Scientist: The target is an Arm DNA-binding domain-containing protein from Pseudomonadota, possibly just one domain of it: MRLTDIAVKNAKPSEKPTKISDGKGLYLLVHPNGSKYWQAAYRFDGKQKVYSIGTYPAVSLAEARTSLLEMKSLLASGIDPLQQKRL

The starting binder is this nanobody: EVQLVESGGGLVQPGGSLRLSCAASGFTVSSSLMSWVRQAPGKGLEWVSYIGIHALMINYADSVKGRFTISRDNSKNTLYLQMNSLRAEDTASYYCARLAITKTERNVWGQGTLVTVSS

In silico complex, binder last:
Amino acid sequence: MRLTDIAVKNAKPSEKPTKISDGKGLYLLVHPNGSKYWQAAYRFDGKQKVYSIGTYPAVSLAEARTSLLEMKSLLASGIDPLQQKRL
Amino acid sequence: EVQLVESGGGLVQPGGSLRLSCAASGFTVSSSLMSWVRQAPGKGLEWVSYIGIHALMINYADSVKGRFTISRDNSKNTLYLQMNSLRAEDTASYYCARLAITKTERNVWGQGTLVTVSS
């Protein structure tokens, strides 16, 4: 089942980082300190990679889903979304 | 009736600057994944830069980082590429593109604008 805005807002930290999936590789990472980050898992050139979208609540659930679609479009065009992070 | 029209190309000396413009009609640039792509004479397409709906989705090819800046002006529905410290290797036709992010969209390309960097 996909996340709801209420579930994202109310997600509670644990002793270790917890990933809560929204599907299609998108998840909310809840750090023990209470910080919440949107990340997306993908593959490029046979390697598993993680794209950091941004921090909740500055980035909403809807905005994170849009960013996932943009990431997938870049991948379909042969572009690795992480190229900006080489340095 | 979706269209992209590039402009601002021309002849420039090495070390010079140009700003390319891409005027969009039939859709909103601020709501779209936009990209610049170039093709040097006799070569294949090379991705240059993209900008997504959120500011965190800005990136550049390594060959242009630090020299080129992608931006948009939402009030003019226009995408820009500021190109500084131009080199002979930057000589190419430059294309603006809207990349499809849903099943009901297709990629949209402009006709291109030629940039020649030469003494």

How does it sit?

Colleague: Every structure and outcome here is a computed prediction, with nothing measured experimentally. Numbering runs sequentially along each chain, without an antibody scheme.

The nanobody lies mainly against a target helix. In CDR2, H54 touches target E63, I53 covers target T66 and E70 with a backbone hydrogen bond to the latter, and M57 meets target Y51 and E70. Binder Y50 rests on target L74 and I79 and hydrogen-bonds to the backbone of target P81. CDR1's L33 contacts target E70 and L74, and framework W47 meets target I79. In CDR3, the A100 backbone bonds to target S73, while I101 lies against target L69 and E70.

Scientist: What does H54Y+T104S do?

Colleague: It ranks better and becomes the running best. Y54 keeps histidine's contact with target E63 and also reaches T66, while CDR3 position 104 makes no lasting contact either way. The larger ring probably covers the helix better, though the two mutations aren't separated.

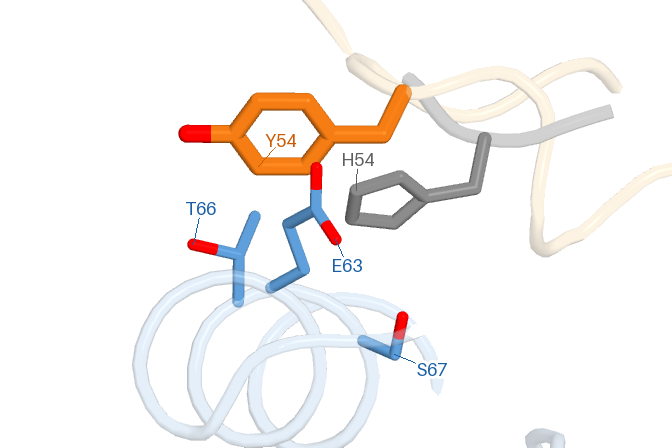
H54Y is shown beside target E63, T66 and S67, with the old side chain gray, the new one orange and target residues blue. In every panel, a dashed line is a polar contact in that particular model; the discussion ignores those that don't recur across predictions.

Scientist: And Y54F+L99H on top of that?

Colleague: The ranking is about level, so the running best stays. F54 touches target E63 and T66 as tyrosine does, suggesting the hydroxyl is dispensable. In CDR3, either residue at 99 only grazes the target.

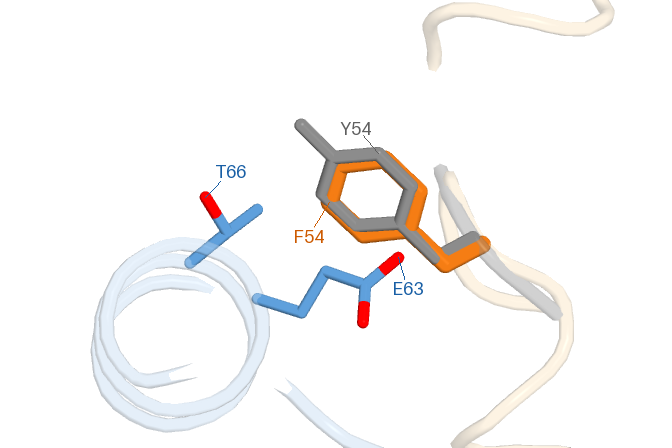
Y54F appears with target E63 and T66.

Scientist: How about Y50L+G52H?

Colleague: That variant ranks worse. H52 gains packing and a hydrogen bond at target E70, which glycine hardly reaches. L50 keeps target L74 but cannot bond to the P81 backbone. The pose shifts, parting binder L33 from target L74 and binder M57 from target S67 and M71. The new bond apparently doesn't repay those losses.

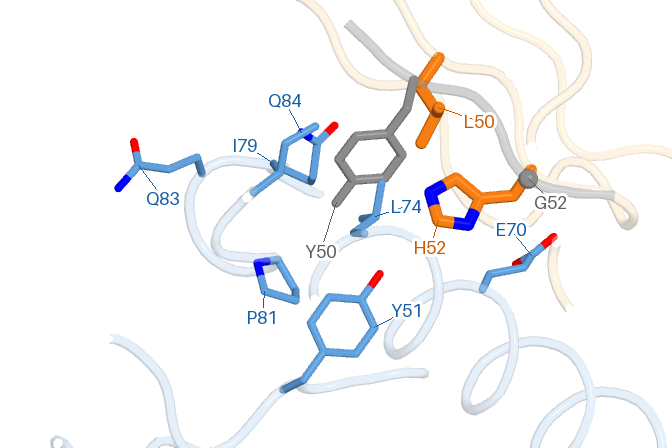
Y50L+G52H is drawn with target residues including E70, L74 and P81.

Scientist: What happens with Y54H+N59F?

Colleague: It comes out behind in the prediction. H54 gives up target T66, and CDR2's F59 trades a hydrogen bond to the target's P81 backbone for packing against Q84. Binder Y50 also loses its P81 bond, while binder L56 and M57 leave target V59 and S67 respectively. Either mutation could be responsible.

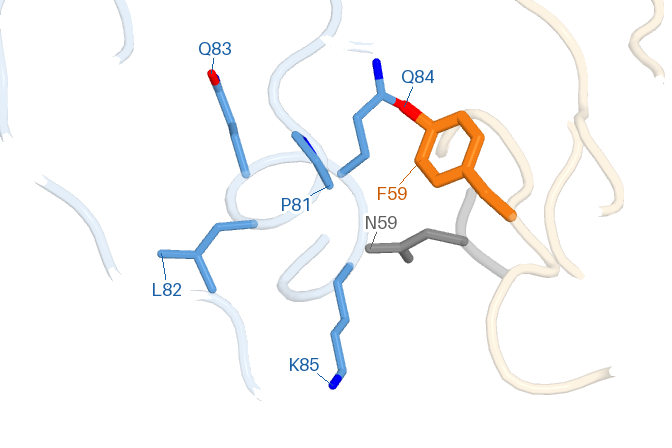
N59F is shown near target P81, Q83 and Q84.

Scientist: What about two prolines in CDR3, L99P+I101P?

Colleague: They rank worse. P99 settles against target I79, where leucine only skims the surface, but P101 abandons isoleucine's contact with target E70. The binder repositions: its W47 exchanges target I79 for Q84, and its I53 leaves target T66. Proline restricts the backbone, so the loop may be reshaped.

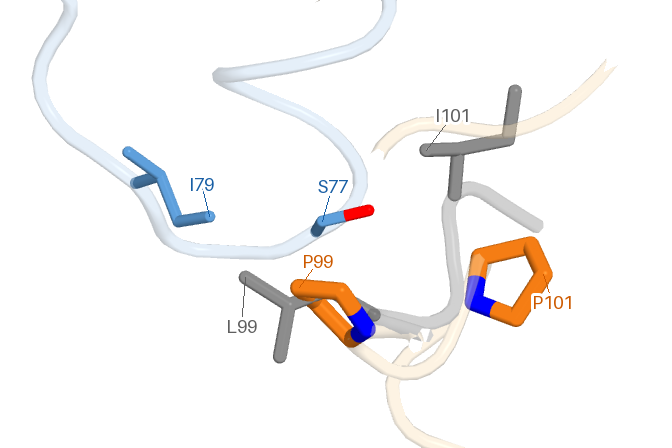
L99P+I101P appears beside target S77 and I79, with the old binder overlaid on the new pose.

Scientist: How does Y54R+L56M fare?

Colleague: Worse than the running best. R54 forms a salt bridge with target E63 in place of the ring's packing, and CDR2's M56 loses leucine's hold on target V59. Binder M57 and N59 shed contacts too. Pairing charges seems insufficient to offset the lost fit.

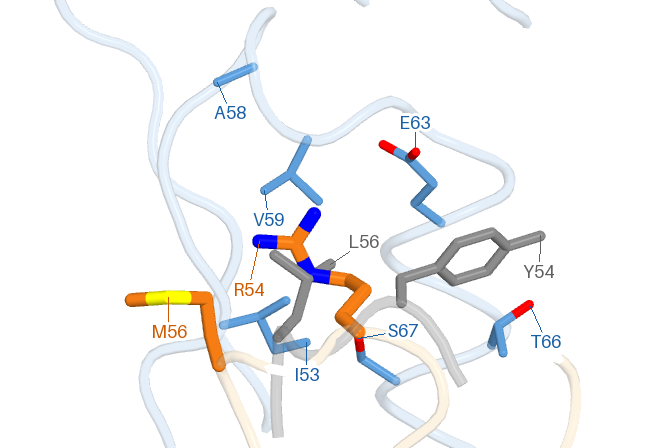
Y54R+L56M is shown with target V59, E63, T66 and their neighbours.

Scientist: And I53H+Y54H?

Colleague: This pair falls behind. Binder H53 retains isoleucine's contacts and adds target S67 and another hydrogen bond to E70. However, H54 leaves target E63 and T66, and binder L56 leaves target V59. Gains at one position may be costing its neighbours their fit.

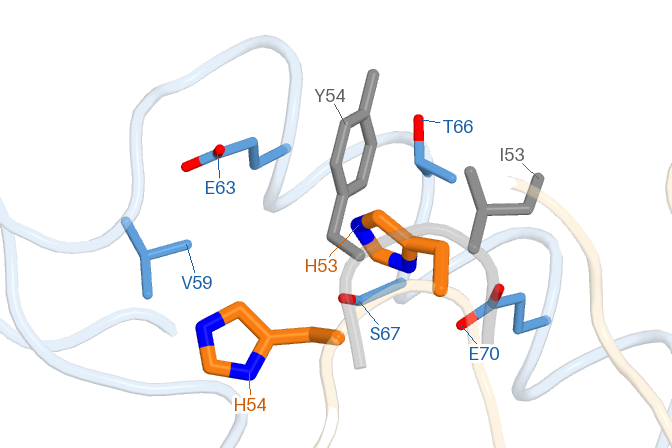
I53H+Y54H is drawn among target V59, E63, T66, S67 and E70.

Scientist: Where does Y54S+L99V land?

Colleague: Far behind, with no reliable placement from which to read contacts. Since binder L99 is only marginally involved, I suspect the loss of the ring over target E63 and T66, but that is an inference.

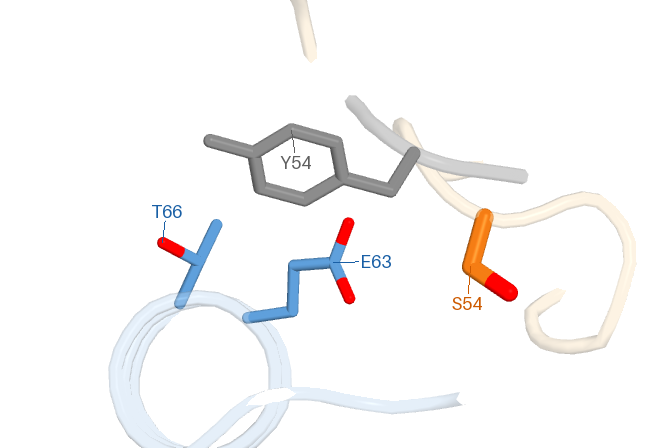
Y54S is shown beside target E63 and T66.

Scientist: What does L56I+L99N give?

Colleague: It comes out ahead, and both mutations carry forward. Where leucine meets only target V59, I56 also reaches the target's strand residue I53 and helix residue E63. Branching nearer the backbone may suit this largely hydrophobic patch. N99 remains at the fringe of target S73 and S77, though a contribution from it can't be excluded.

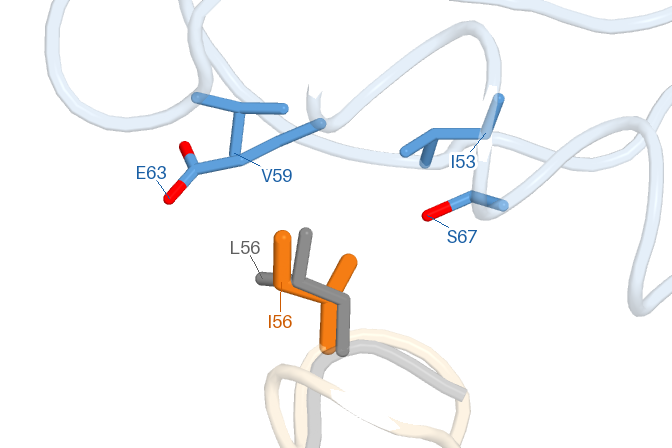
L56I appears with target I53, V59, E63 and S67.

Scientist: And L33F+I58L?

Colleague: That ranks better, making it the running best. F33 keeps target E70 and L74 and adds S73, plausibly because a broad ring covers more helix. CDR2 position 58 goes from brushing target Y51 to no stable contact. Binder W47 gains target Q84, while Y50's packing and N59's hydrogen bond at target P81 disappear.

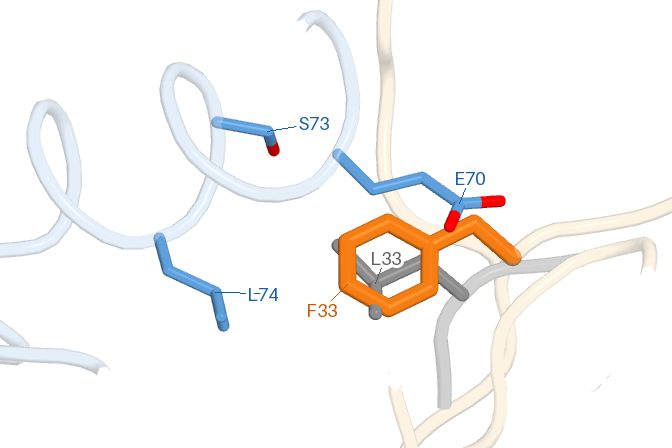
L33F is drawn against target E70, S73 and L74.

Scientist: What comes of I53Y+N59D?

Colleague: The variant ranks worse. Binder Y53 keeps the packing against target T66 and the backbone bond to E70, and D59 touches target Q84 as asparagine does. The contacts don't explain the drop.

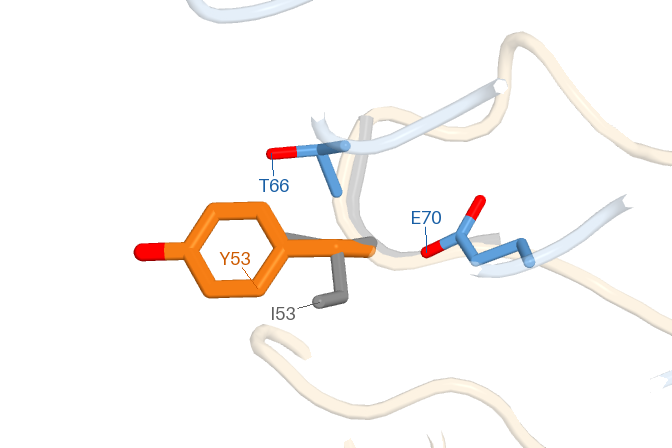
Binder I53Y is shown with target T66 and E70.

Scientist: How about Y50R+Y54N?

Colleague: It ranks far worse, and the prediction finds no dependable pose. The replaced tyrosines cover target L74 and Q84 from position 50, and target E63 and T66 from 54. Charged or small polar side chains probably substitute poorly for those rings.

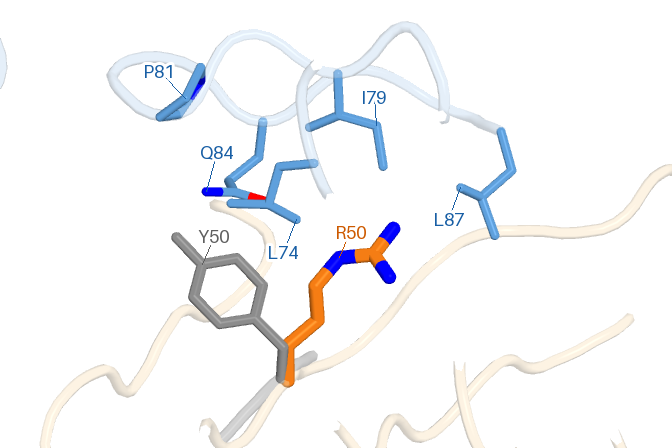
Y50R appears with target residues including L74, I79 and Q84.

Scientist: And Y50F+Y54S, at the same positions?

Colleague: Also far behind. F50 holds target L74 but loses Q84, hinting that the hydroxyl extends its reach. S54 scarcely meets target E63 and leaves T66. Both variants with serine there do very poorly, although each carries another mutation.

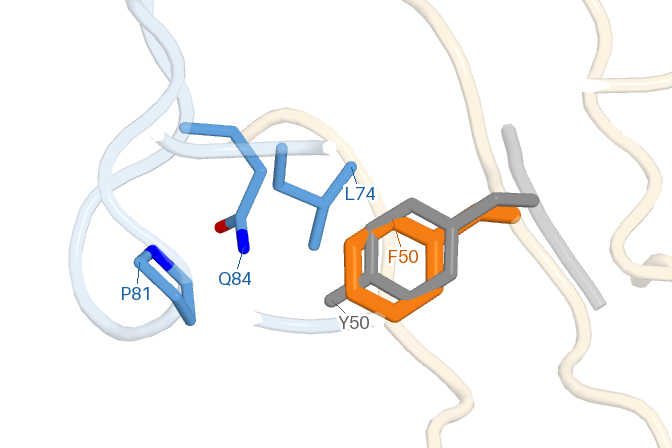
Y50F is shown near target L74, P81 and Q84.

Scientist: What does I53F+I56V do?

Colleague: It drops far below the running best. Binder F53 keeps isoleucine's contacts, whereas V56 retains target I53 but loses V59 and E63. Valine may be too short for that patch. Still, the earlier variant with a tyrosine at binder 53 falls behind with unchanged contacts, so the ring could also cost something.

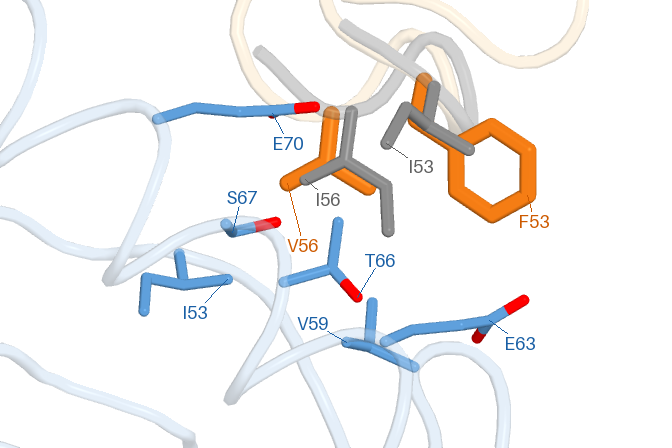
Binder I53F+I56V is drawn with target residues including I53, V59, E63 and T66.

Scientist: How does Y50H+I53E compare?

Colleague: It ranks worse. H50 keeps target L74 without Q84. E53 preserves the backbone bond to target E70, which needs no particular side chain, but stops covering T66. An acid may also be unwelcome beside this glutamate-bearing helix.

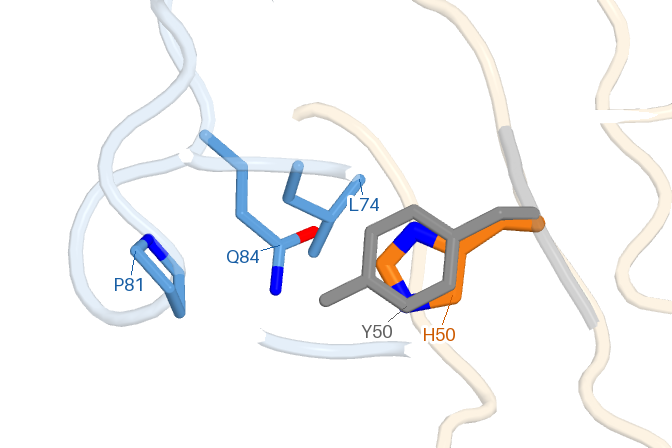
Y50H appears beside target L74, P81 and Q84.

Scientist: What about F33L+L58M?

Colleague: That comes out behind. L33 loses target S73, and M58 merely brushes target Y51. Binder Y50 and N59 regain target P81, while binder W47 loses target Q84. This reverses the earlier contact changes and supports a preference for F33, though position 58 changes both times.

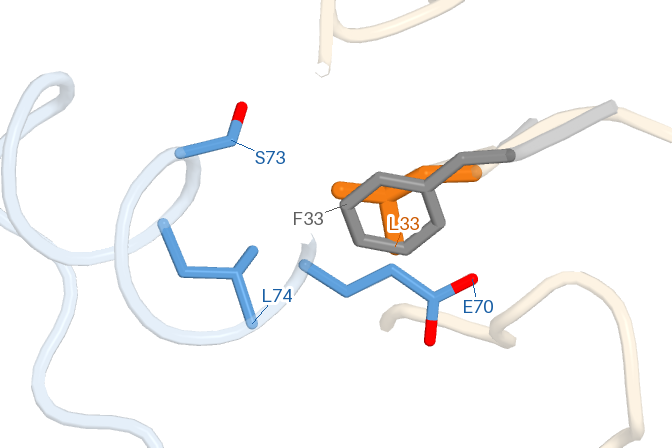
F33L is shown with target E70, S73 and L74.

Scientist: And Y54E+N59E?

Colleague: The prediction puts it far behind. E54 loses target T66 and brings a negative charge close to target E63, where repulsion is likely. E59 swaps packing against target Q84 for a hydrogen bond to target Y51, which evidently doesn't rescue the pair.

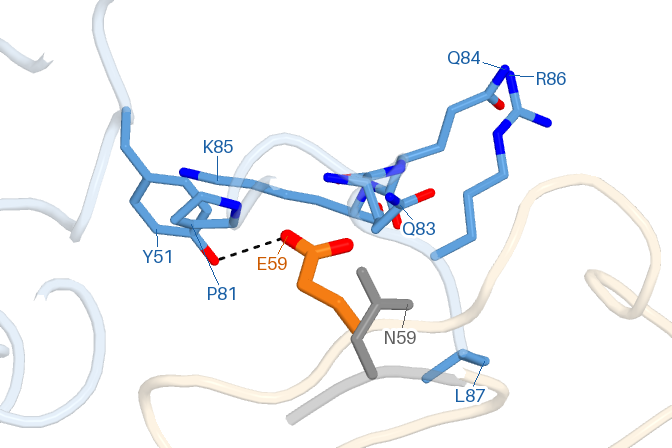
N59E is drawn with target residues including Y51, P81 and Q84.

Scientist: What happens with I53N+M57A?

Colleague: It ranks far worse, with no trustworthy pose. In the running best, binder I53 covers target T66, and M57 spans target Y51, S67, E70 and M71. Alanine lacks that reach and asparagine is polar, so lost hydrophobic packing is a reasonable guess.

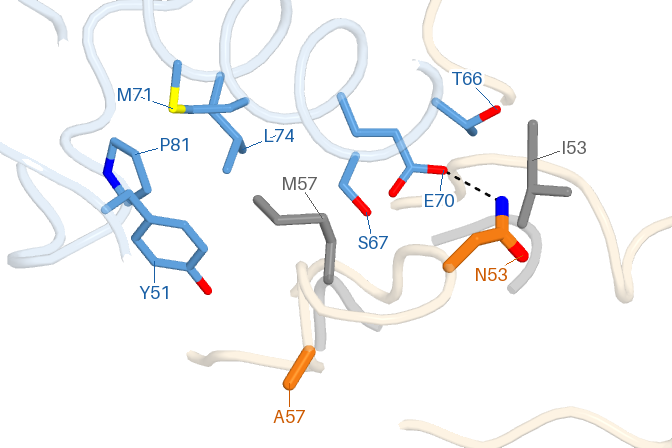
Binder I53N+M57A appears among target residues including Y51, T66, E70 and M71.

Scientist: And Y50M+I101W?

Colleague: Far behind, and its placement is too uncertain to describe. It removes the ring lying on target L74 and Q84 and the isoleucine against target L69 and E70. Tryptophan might crowd the helix, but the effects can't be separated.

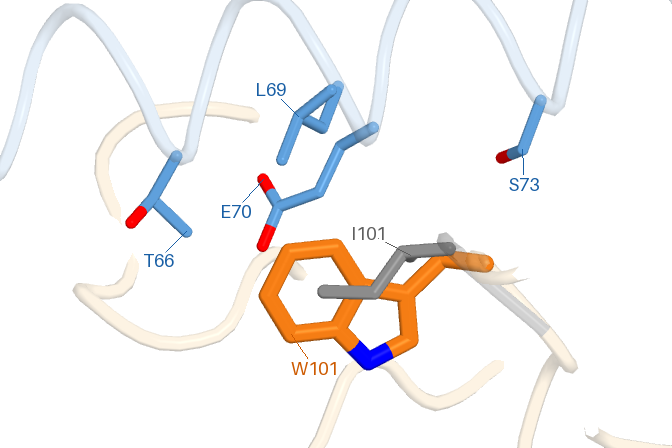
I101W is shown beside target T66, L69, E70 and S73.

Scientist: Which design is best overall?

Colleague: The one carrying L33F+H54Y+L56I+I58L+L99N+T104S. It ranks far better than the start, and its interface is confidently predicted.

Its sequence is: EVQLVESGGGLVQPGGSLRLSCAASGFTVSSSFMSWVRQAPGKGLEWVSYIGIYAIMLNYADSVKGRFTISRDNSKNTLYLQMNSLRAEDTASYYCARNAITKSERNVWGQGTLVTVSS

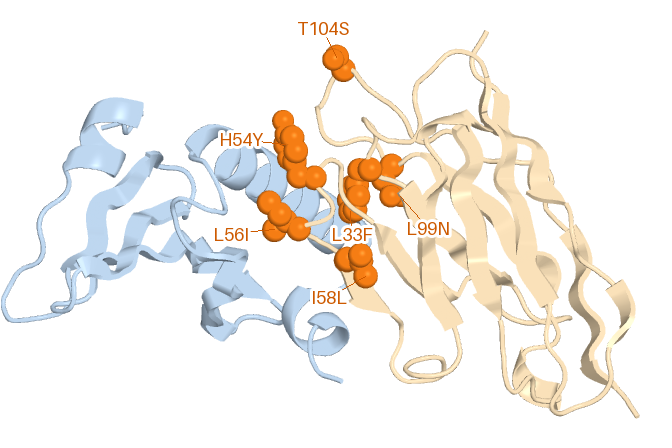
The whole final complex is shown with the target pale blue, the binder pale orange and side chains that differ from the start as orange spheres.

Scientist: So what does this target want from a binder?

Colleague: The predictions favor aromatic and hydrophobic coverage of the target helix from E63 to L74, largely by CDR2. On the binder, that means tyrosine or perhaps phenylalanine at 54, isoleucines at 53 and 56, a long methionine at 57, tyrosine at 50 and phenylalanine at 33. Binder W47, N59 and I101 extend the packing, while the backbones of binder I53, A61 and A100 bond to target E70, Q84 and S73 respectively. Binder positions 58, 99 and 104 make little direct contact.

The predictions disfavor histidine, small polar or charged residues at 54, rings or polar groups at 53, shorter side chains at 56 and 57, replacements for Y50 or N59, and prolines at 99 and 101. Because the mutations come in pairs, these preferences are inferred. Across them, a new hydrogen bond or salt bridge doesn't improve predicted binding when surrounding packing is lost.